How does an antibody grip a surface where exposed loop backbone, which needs hydrogen-bond partners, lies beside both greasy and charged side chains? That is the problem posed by this site on a STAS domain-containing protein from Sphingomonadaceae.

Target sequence: MTSITLPERCDRAAAEALLPEMLAALGSGPLEIDARECRQIGQAMLQLLVSARQTGDGAVILPSDALSEAAALTGLADELFSGVLA

Starting antibody Fv: VH: QVQLQQSGPRLVRPSQTLSLTCAISGDSITNRRIFWSWIRQSPSRGLEWLGRTQYHKEWDNDYAVSVKSRITVNPDTSRNQFTLQLNSVTPEDTALYYCARFVVVVRSDDDDLSYWGQGTLVTVSS VL: QSALTQPASVSGSPGQSITISCTGTSSDVGYNYYVSWYQQHPDKAPKVLLYEVSKRPSGVSSRFSGSKSGNTASLTISGLQAEDQADYHCSSLARGFTWVFGGGTKLTVL

A model of the two together, with the target as the first chain:
């Protein structure tokens, strides 16, 4: 099982640093993505998390308040935190 | 459709190894999205998750802390089944044992989120 | 000792609403949204009633609803009916794709 921990500041640089690790984990079953330390999150990381949910074998994302709020404001809560959308 | 068929002895003596088998039809044990699990149920403890095996690059197992020192879950790809081995049993291990197919990340083509075997009541007694 | 705490029993009359609580910790119920509820009639395997806190599988009545606040998840049954008399179990995904279960709640319909 592959687990990835997100940093407190999930800006573009963090997303770029994470991408190779996430690509290496694709096809190895569902990912666990621990975002509980995330206090700030930008568009690049949100897009990367959505992609992790939609590709490969999917992902389980453990949210922070910041991520949950960003997901609600952008309408992405279902894509990030529930099952595959139809 | 997916079915889980359990087999194994119903009476085990103290200090021996409890061994149960769960045969899978309608899915592959190598389905990377599935957590092939064992659960038991007793009046005193209710439902208790014991452990699972999961296929990815290699077989990945995890177990409940309460049984971790005594449990092994073994996949068998050639027979499309998985087994529970619980060593050094005591009467406290008497329970109804279930295998289960758990889907954590649900997709639009998923019909059921979990399938359970029929259950096997195992008694640990002299 | 179960990892999640549920009341041992609850009761209600037909037509009433009842709520069953499931209390865990920040390591399970307070940790993610992967909380499930199972209904179990006598001599049968548990059946999924709700998943991901509040989602209903196909064929499950809208009388069953779920919510979560902090470390506590709740199952609410509205319009209580005789066939709702059963045991109800909660579970939560925990870190590393492990599961924890509640001790179960016996619902009696008066």
């Amino acid at each position: 099982m592959t687990s990835i921990t997100l940093p407190e500041r999930c800006d573009r640089a963090a997303a770029e640093a994470l991408l190779p690790e996430m690509l290496a984990a694709l096809g190895s079953g569902p990912l666990e993505i621990d975002a509980r330390e995330c206090r700030q999150i930008g568009q690049a990381m949100l897009q990367l998390l959505v992609s992790a949910r939609q590709t490969g074998d999917g992902a389980v994302i453990l949210p922070s308040d910041a991520l949950s709020e960003a997901a609600a404001l952008t309408g992405l809560a279902d894509e990030l935190f529930s099952g595959v959308l139809a | 459709q997916v079915q889980l068929q359990q087999s194994g002895p119903r009476l085990v003596r103290p200090s021996q190894t409890l061994s149960l088998t769960c045969a899978i039809s309608g899915d592959s044990i190598t389905n990377r999205r599935i957590f092939w699990s064992w659960i038991r149920q007793s009046p005193s403890r209710g439902l208790e998750w014991l452990g699972r095996t999961q296929y990815h690059k290699e077989w990945d197992n995890d177990y409940a802390v309460s049984v971790k020192s005594r449990i092994t879950v073994n996949p068998d790809t050639s027979r499309n089944q998985f087994t529970l081995q619980l060593n050094s049993v005591t009467p406290e291990d008497t329970a109804l044992y279930y295998c289960a197919r758990f889907v954590v990340v649900v997709r639009s083509d998923d019909d059921d989120l979990s399938y359970w075997g029929q259950g096997t009541l195992v008694t640990v007694s002299s | 000792q179960s990892a999640l705490t549920q009341p041992a029993s609850v009761s209600g009359s037909p037509g009433q609403s009842i709520t069953i609580s499931c209390t865990g910790t920040s390591s399970d119920v307070g940790y993610n949204y992967y909380v499930s509820w199972y209904q179990q009639h006598p001599d049968k395997a548990p059946k999924v009633l709700l998943y991901e806190v509040s989602k209903r599988p196909s064929g499950v009545s809208s009388r069953f609803s779920g919510s979560k606040s902090g470390n506590t998840a709740s199952l609410t049954i509205s319009g209580l009916q005789a066939e709702d008399q059963a045991d109800y179990h909660c579970s939560s995904l925990a870190r590393g794709f492990t599961w924890v279960f509640g001790g179960g709640t016996k619902l009696t319909v008066l």

All structures here are computer models, and the effects on binding are predicted from them, not measured. Numbering runs sequentially along each chain. Antibody residues are marked heavy or light, and unmarked residues belong to the target. Each round alters the working design, the best variant so far.

## Round 1

Problem: What follows from changing heavy Arg32 to Asp, heavy Asp60 to Ser and light Tyr33 to Ser?

Solution: Predicted binding is weaker, so the start remains the working design. Originally, heavy Arg32 forms a salt bridge with target Asp57, heavy Asp60 hydrogen-bonds to the Met1 backbone, and light Tyr33 rests against Pro63 and Phe81. The variant cannot be placed reliably, so its contacts are unknown. An acid facing Asp57 could be repelled, but any of the substitutions may contribute.

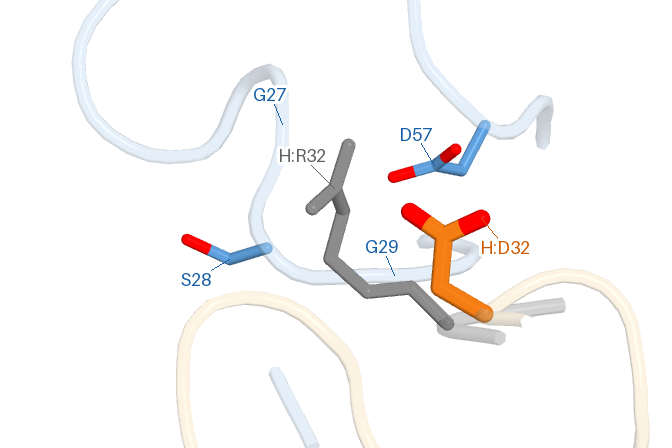
Heavy Arg32 to Asp, overlaid on the earlier pose, with the old side chain gray, the new one orange, and target Gly27, Ser28, Gly29 and Asp57 blue. Throughout, dashed lines are the polar contacts of just the one model drawn; the discussion ignores those that don't recur across predictions.

## Round 2

Problem: Does changing light Ser26 to Gln, in CDR-L1, matter?

Solution: The variant is predicted to bind far more tightly and becomes the working design. Neither side chain holds a lasting contact with the target, so local chemistry does not explain the gain. Elsewhere, heavy Phe102 meets Ala86, heavy Val103 pairs backbones with Leu85, and heavy Val104 reaches Val60, suggesting an indirect effect.

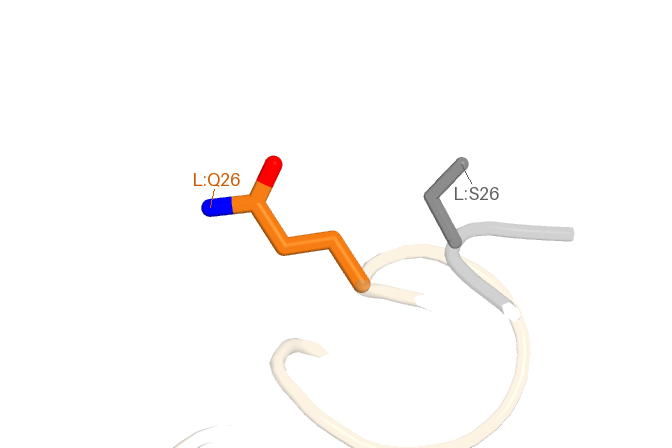
Light Ser26 to Gln, with the old binder overlaid on the new pose and no target residue near enough to draw.

## Round 3

Problem: How does the design respond to heavy Leu113 to Phe and heavy Ser114 to Ile, in CDR-H3?

Solution: Predicted binding is about the same, and the pair is not adopted. Both new side chains lean on Leu85, which heavy Leu113 only grazed, but the hydrogen bond from heavy Ser114 to the Ala86 backbone goes. Added nonpolar contact may simply offset the polar loss.

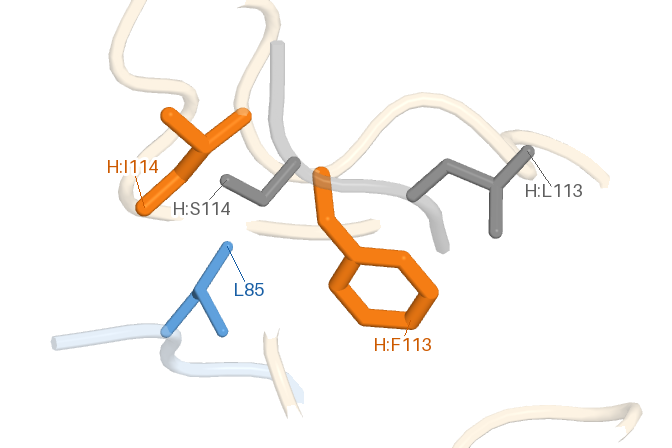
Heavy Leu113 to Phe and heavy Ser114 to Ile beside target Leu85, with the old binder overlaid on the new pose.

## Round 4

Problem: In CDR-L3, what comes of light Arg95 to Thr with light Gly96 to Met?

Solution: The pair is inferior by the score and is dropped. Light Thr95 hydrogen-bonds to Glu32, giving up the arginine's contact with Leu62 and its possible repulsion from Arg36. Light Met96 adds packing against Met1 and Ser3. These mostly attractive changes do not account for the decline, though CDR-H3 contacts also shift.

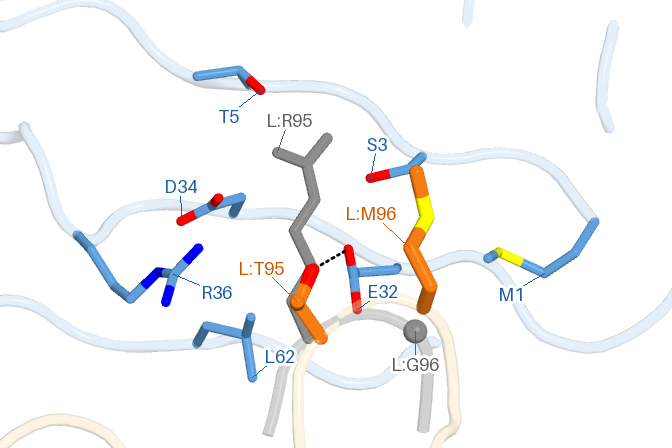
Light Arg95 to Thr and light Gly96 to Met, with target Met1, Ser3, Glu32, Asp34, Arg36 and Leu62.

## Round 5

Problem: What about heavy His56 to Ser in CDR-H2, together with light Leu93 to Ile in CDR-L3?

Solution: Predicted binding is stronger, and both are carried forward. Heavy Ser56 keeps the histidine's hydrogen bond to the Ser28 backbone and also reaches that of Met1. Light Ile93 settles against Ala86, whereas leucine only brushed the target. Heavy Gln54 and heavy Lys57 gain bonds to the backbone of Met1 and Ala24, respectively. A smaller residue may let CDR-H2 fit more closely, but the credit cannot be divided.

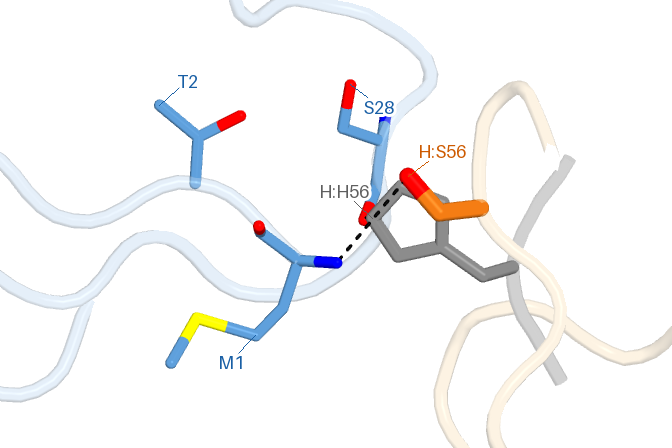
Heavy His56 to Ser near target Met1, Thr2 and Ser28.

## Round 6

Problem: How do heavy Val104 to Phe, light Tyr51 to His and light Ala94 to Asn fare together?

Solution: They are predicted to be damaging and are set aside. Heavy Phe104 spreads across Pro30, Val60 and nearby residues but loses the valine's backbone pairing with Leu85. In the framework, light His51 gives up the tyrosine's packing against Leu85, while light position 94 stays peripheral. Broader contact perhaps fails to repay a disturbed hold on the target's tail.

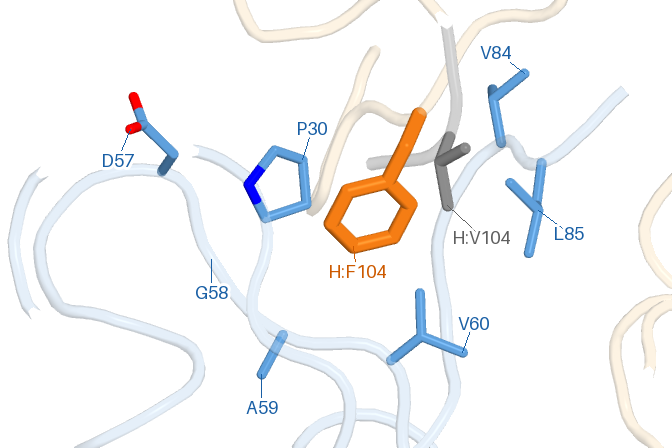
Heavy Val104 to Phe among target Pro30, Gly58, Ala59, Val60 and Leu85.

## Round 7

Problem: Heavy Asp60 to Glu lengthens a CDR-H2 acid by one methylene. What is the effect?

Solution: Predicted binding is much weaker, so aspartate stays. Either acid hydrogen-bonds to the Met1 backbone, although heavy Ser56 loses its own bond there in the variant. The extra length may upset the local spacing, but the visible changes are small for so large a drop.

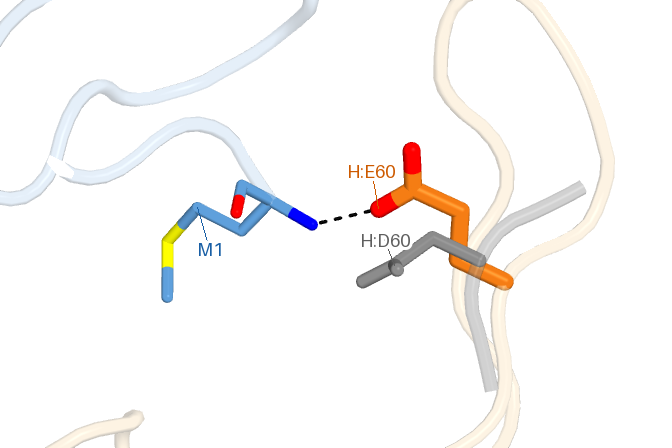
Heavy Asp60 to Glu beside target Met1.

## Round 8

Problem: What happens with heavy Val104 to Ile, heavy Val105 to Asn and light Tyr34 to Val?

Solution: This variant is far inferior by the score and is discarded. Heavy Ile104 touches Val60 and Leu85 without the earlier backbone pairing, and heavy position 105 leaves Pro30 for Val84. Light Tyr34 had covered Val60, Phe81 and Val84 while hydrogen-bonding to the Ile61 backbone. Valine, lacking both ring and hydroxyl, meets only Leu85. Any of these changes could be costly.

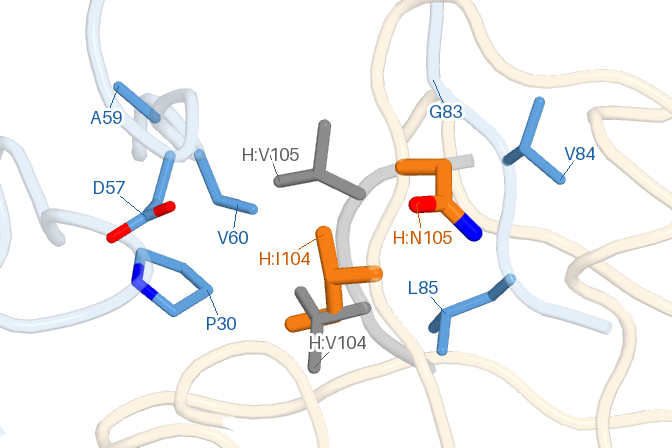
Heavy Val104 to Ile and heavy Val105 to Asn, with target Pro30, Val60, Val84 and Leu85.

## Round 9

Problem: What does heavy Val105 to Asn do alone?

Solution: It is predicted to be severely damaging, and valine is retained. Valine sits against Pro30, whereas asparagine merely skims Asp57, Gly58 and their surroundings. A polar amide is probably a poor partner for proline's nonpolar ring. This substitution could explain much of the previous result, without showing that its companions there are harmless.

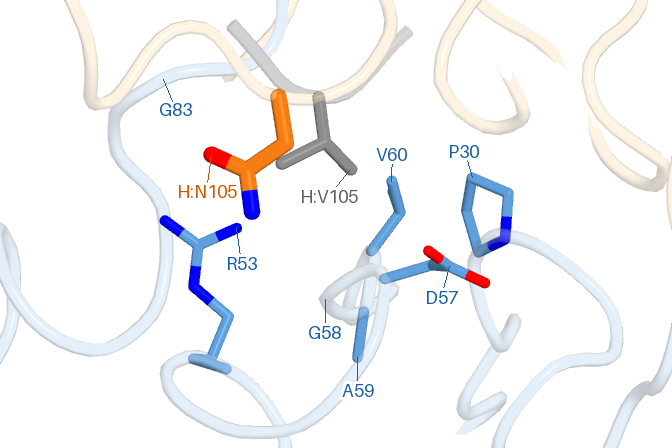
Heavy Val105 to Asn near target Pro30, Arg53, Asp57, Gly58, Ala59 and Gly83.

## Round 10

Problem: Back in CDR-H2, how does heavy Gln54 to Ser compare?

Solution: The variant is predicted to bind much more weakly and is not kept. Glutamine hydrogen-bonds to the backbone of Met1 and Ser28, while serine makes no persistent contact. Being polar seems insufficient if the side chain cannot reach its partners.

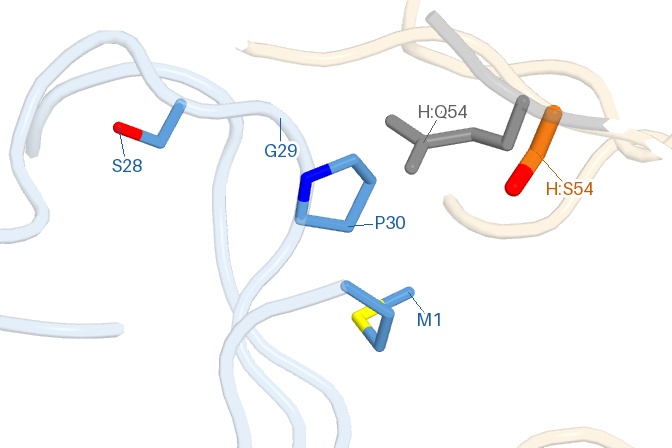
Heavy Gln54 to Ser with target Met1, Ser28, Gly29 and Pro30.

## Round 11

Problem: What results from heavy Ser56 to Ala, heavy Val104 to Ala and light Asn32 to Pro?

Solution: The set is predicted to be tolerated, with no clear gain, so the working design stands. Heavy Ala56 loses the serine's hydrogen bonds but still touches Ser28, and light position 32 remains off the interface. Heavy Ala104 preserves the backbone pairing with Leu85, which may matter more there than side-chain bulk.

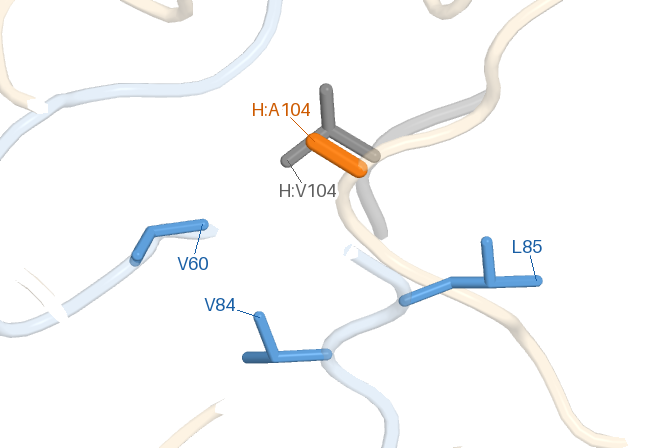
Heavy Val104 to Ala beside target Val60, Val84 and Leu85.

## Round 12

Problem: Where do heavy Val106 to Lys and light Gln26 to Ser lead?

Solution: Predicted binding is far weaker, and neither is adopted. Heavy Lys106 keeps the backbone pairing with Gly83 but loses the valine's nonpolar contact with Leu85. Light Gln26, by now just grazing Asp65, returns to a serine with no stable contact. Since this undoes the substitution of round 2, lysine cannot be assigned the whole loss.

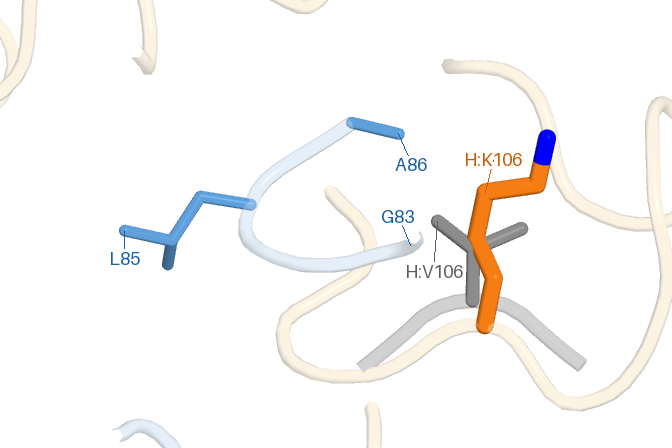
Heavy Val106 to Lys with target Gly83, Leu85 and Ala86.

## Round 13

Problem: What is the consequence of light Tyr33 to Gln, in CDR-L1?

Solution: The design is far inferior by the score, so tyrosine remains. Its ring lies against Pro63 and Phe81, and the residue also hydrogen-bonds to Ser68. Glutamine retains only the Phe81 contact, suggesting that a flexible amide cannot cover this patch as a broad aromatic ring does.

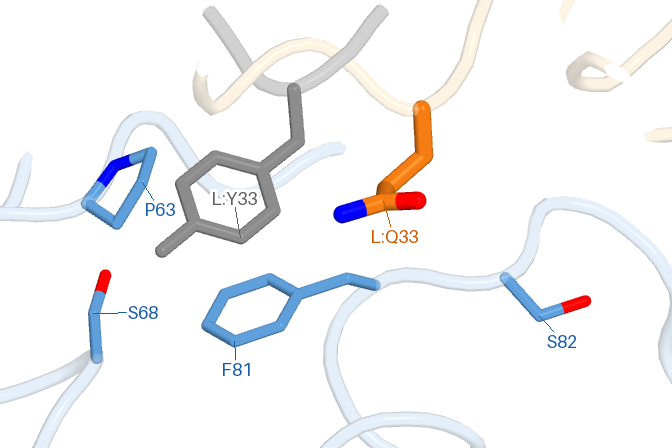
Light Tyr33 to Gln among target Pro63, Ser68, Phe81 and Ser82.

## Round 14

Problem: How do light Val29 to Ala, light Lys55 to Arg and light Gly96 to Tyr turn out?

Solution: The combination is predicted to be advantageous and enters the working design. Light Tyr96 keeps the glycine's backbone hydrogen bond to Glu32 and adds packing against Met1 and Ser3. Light position 29 stays out of contact, and light position 55 still only brushes Ser82. The new ring is a plausible contributor, but it is not tested alone, and light Tyr51, light Glu52 and light Arg95 also gain contacts.

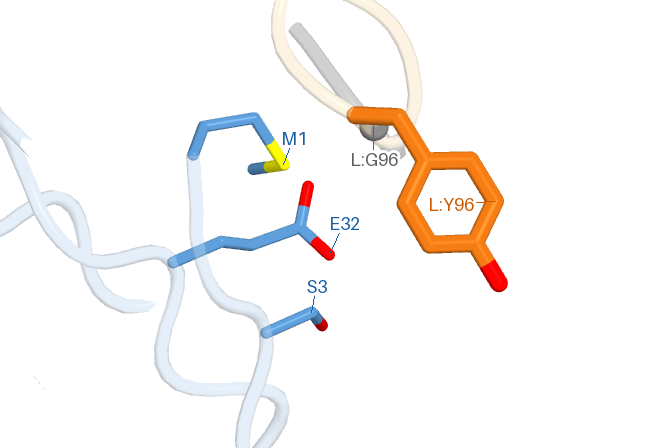
Light Gly96 to Tyr beside target Met1, Ser3 and Glu32.

## Round 15

Problem: What should we expect from heavy Val104 to Ile, light Tyr34 to Gln and light Ser36 to Tyr?

Solution: The variant is predicted to bind more weakly and is left behind. Heavy Ile104 loses the Pro30 contact and the Leu85 backbone pairing. Light Gln34 keeps only Val60 from the tyrosine's wide footprint, and light Tyr36 loses the serine's hydrogen bond to Ala86. Each change appears to loosen the hold on the target's tail, so none can be singled out.

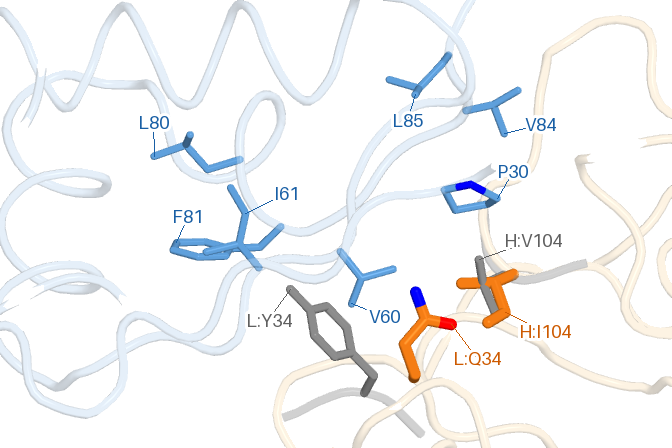
Light Tyr34 to Gln and heavy Val104 to Ile, with target Pro30, Val60, Ile61, Phe81, Val84 and Leu85.

## Round 16

Problem: How does the design fare with heavy Asp60 to Tyr, light Tyr33 to Ile and light Phe97 to Ser?

Solution: These are predicted to be highly damaging and are rejected. Heavy Tyr60 lacks the aspartate's bond to Met1, and light Ile33 touches Phe81 in place of Pro63. Light Ser97 hydrogen-bonds to Glu32 but abandons the ring's contacts with Pro30, Leu31 and Val60. New polar bonds, which compete with water, may be poor compensation for these combined losses.

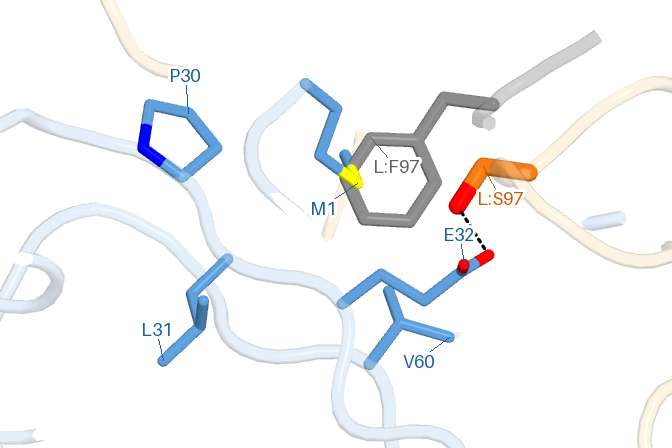
Light Phe97 to Ser among target Met1, Pro30, Leu31, Glu32 and Val60.

## Round 17

Problem: What does heavy Gln54 to Phe bring?

Solution: Predicted binding is much weaker, so glutamine stays. The ring rests on Met1 and Pro30 but cannot reproduce the hydrogen bonds to the backbone of Met1 and Ser28. Taken with the serine variant, this suggests that the position needs both reach and polarity.

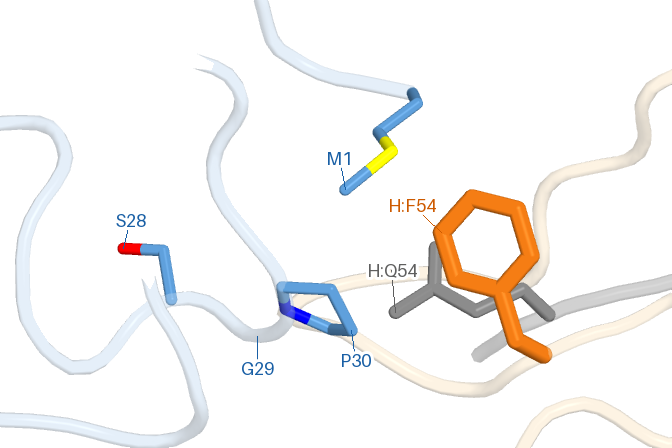
Heavy Gln54 to Phe near target Met1, Ser28, Gly29 and Pro30.

## The resulting design

The best design overall is that of round 14: VH: QVQLQQSGPRLVRPSQTLSLTCAISGDSITNRRIFWSWIRQSPSRGLEWLGRTQYSKEWDNDYAVSVKSRITVNPDTSRNQFTLQLNSVTPEDTALYYCARFVVVVRSDDDDLSYWGQGTLVTVSS VL: QSALTQPASVSGSPGQSITISCTGTQSDAGYNYYVSWYQQHPDKAPKVLLYEVSRRPSGVSSRFSGSKSGNTASLTISGLQAEDQADYHCSSIARYFTWVFGGGTKLTVL

It carries heavy His56 to Ser and, in the light chain, Ser26 to Gln, Val29 to Ala, Lys55 to Arg, Leu93 to Ile and Gly96 to Tyr. Its interface is modelled with confidence, and it is predicted to bind far more tightly than the start.

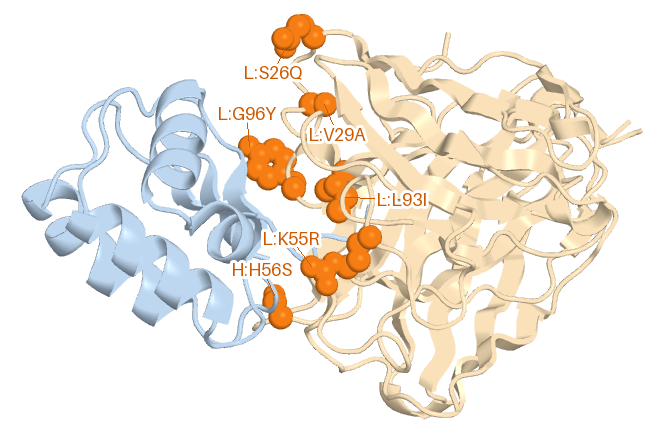
The whole final complex, with the target pale blue, the binder pale orange and side chains that differ from the start as orange spheres.

Around the backbone of target Met1 and Ser28, the predictions favor polar side chains of particular lengths: heavy Gln54 and heavy Asp60, with a small neighbor at heavy position 56. On nonpolar surfaces they favor heavy Val105 near Pro30 and light Tyr33 against Pro63. Grouped substitutions give less direct support to the aromatics light Tyr34, light Tyr96 and light Phe97.

The target's tail, Gly83 to Ala86, appears best held by backbone pairing with heavy Val104 and heavy Val106, with light Ser36 and light Ile93 at its tip. Light Gln26 is strongly favored for reasons the contacts leave open. The predictions argue against lengthening heavy Asp60, shortening heavy Gln54 or making it aromatic, and replacing nonpolar packing with polar amides. More tentatively, they discourage bulk at heavy position 104 that comes at the expense of backbone pairing.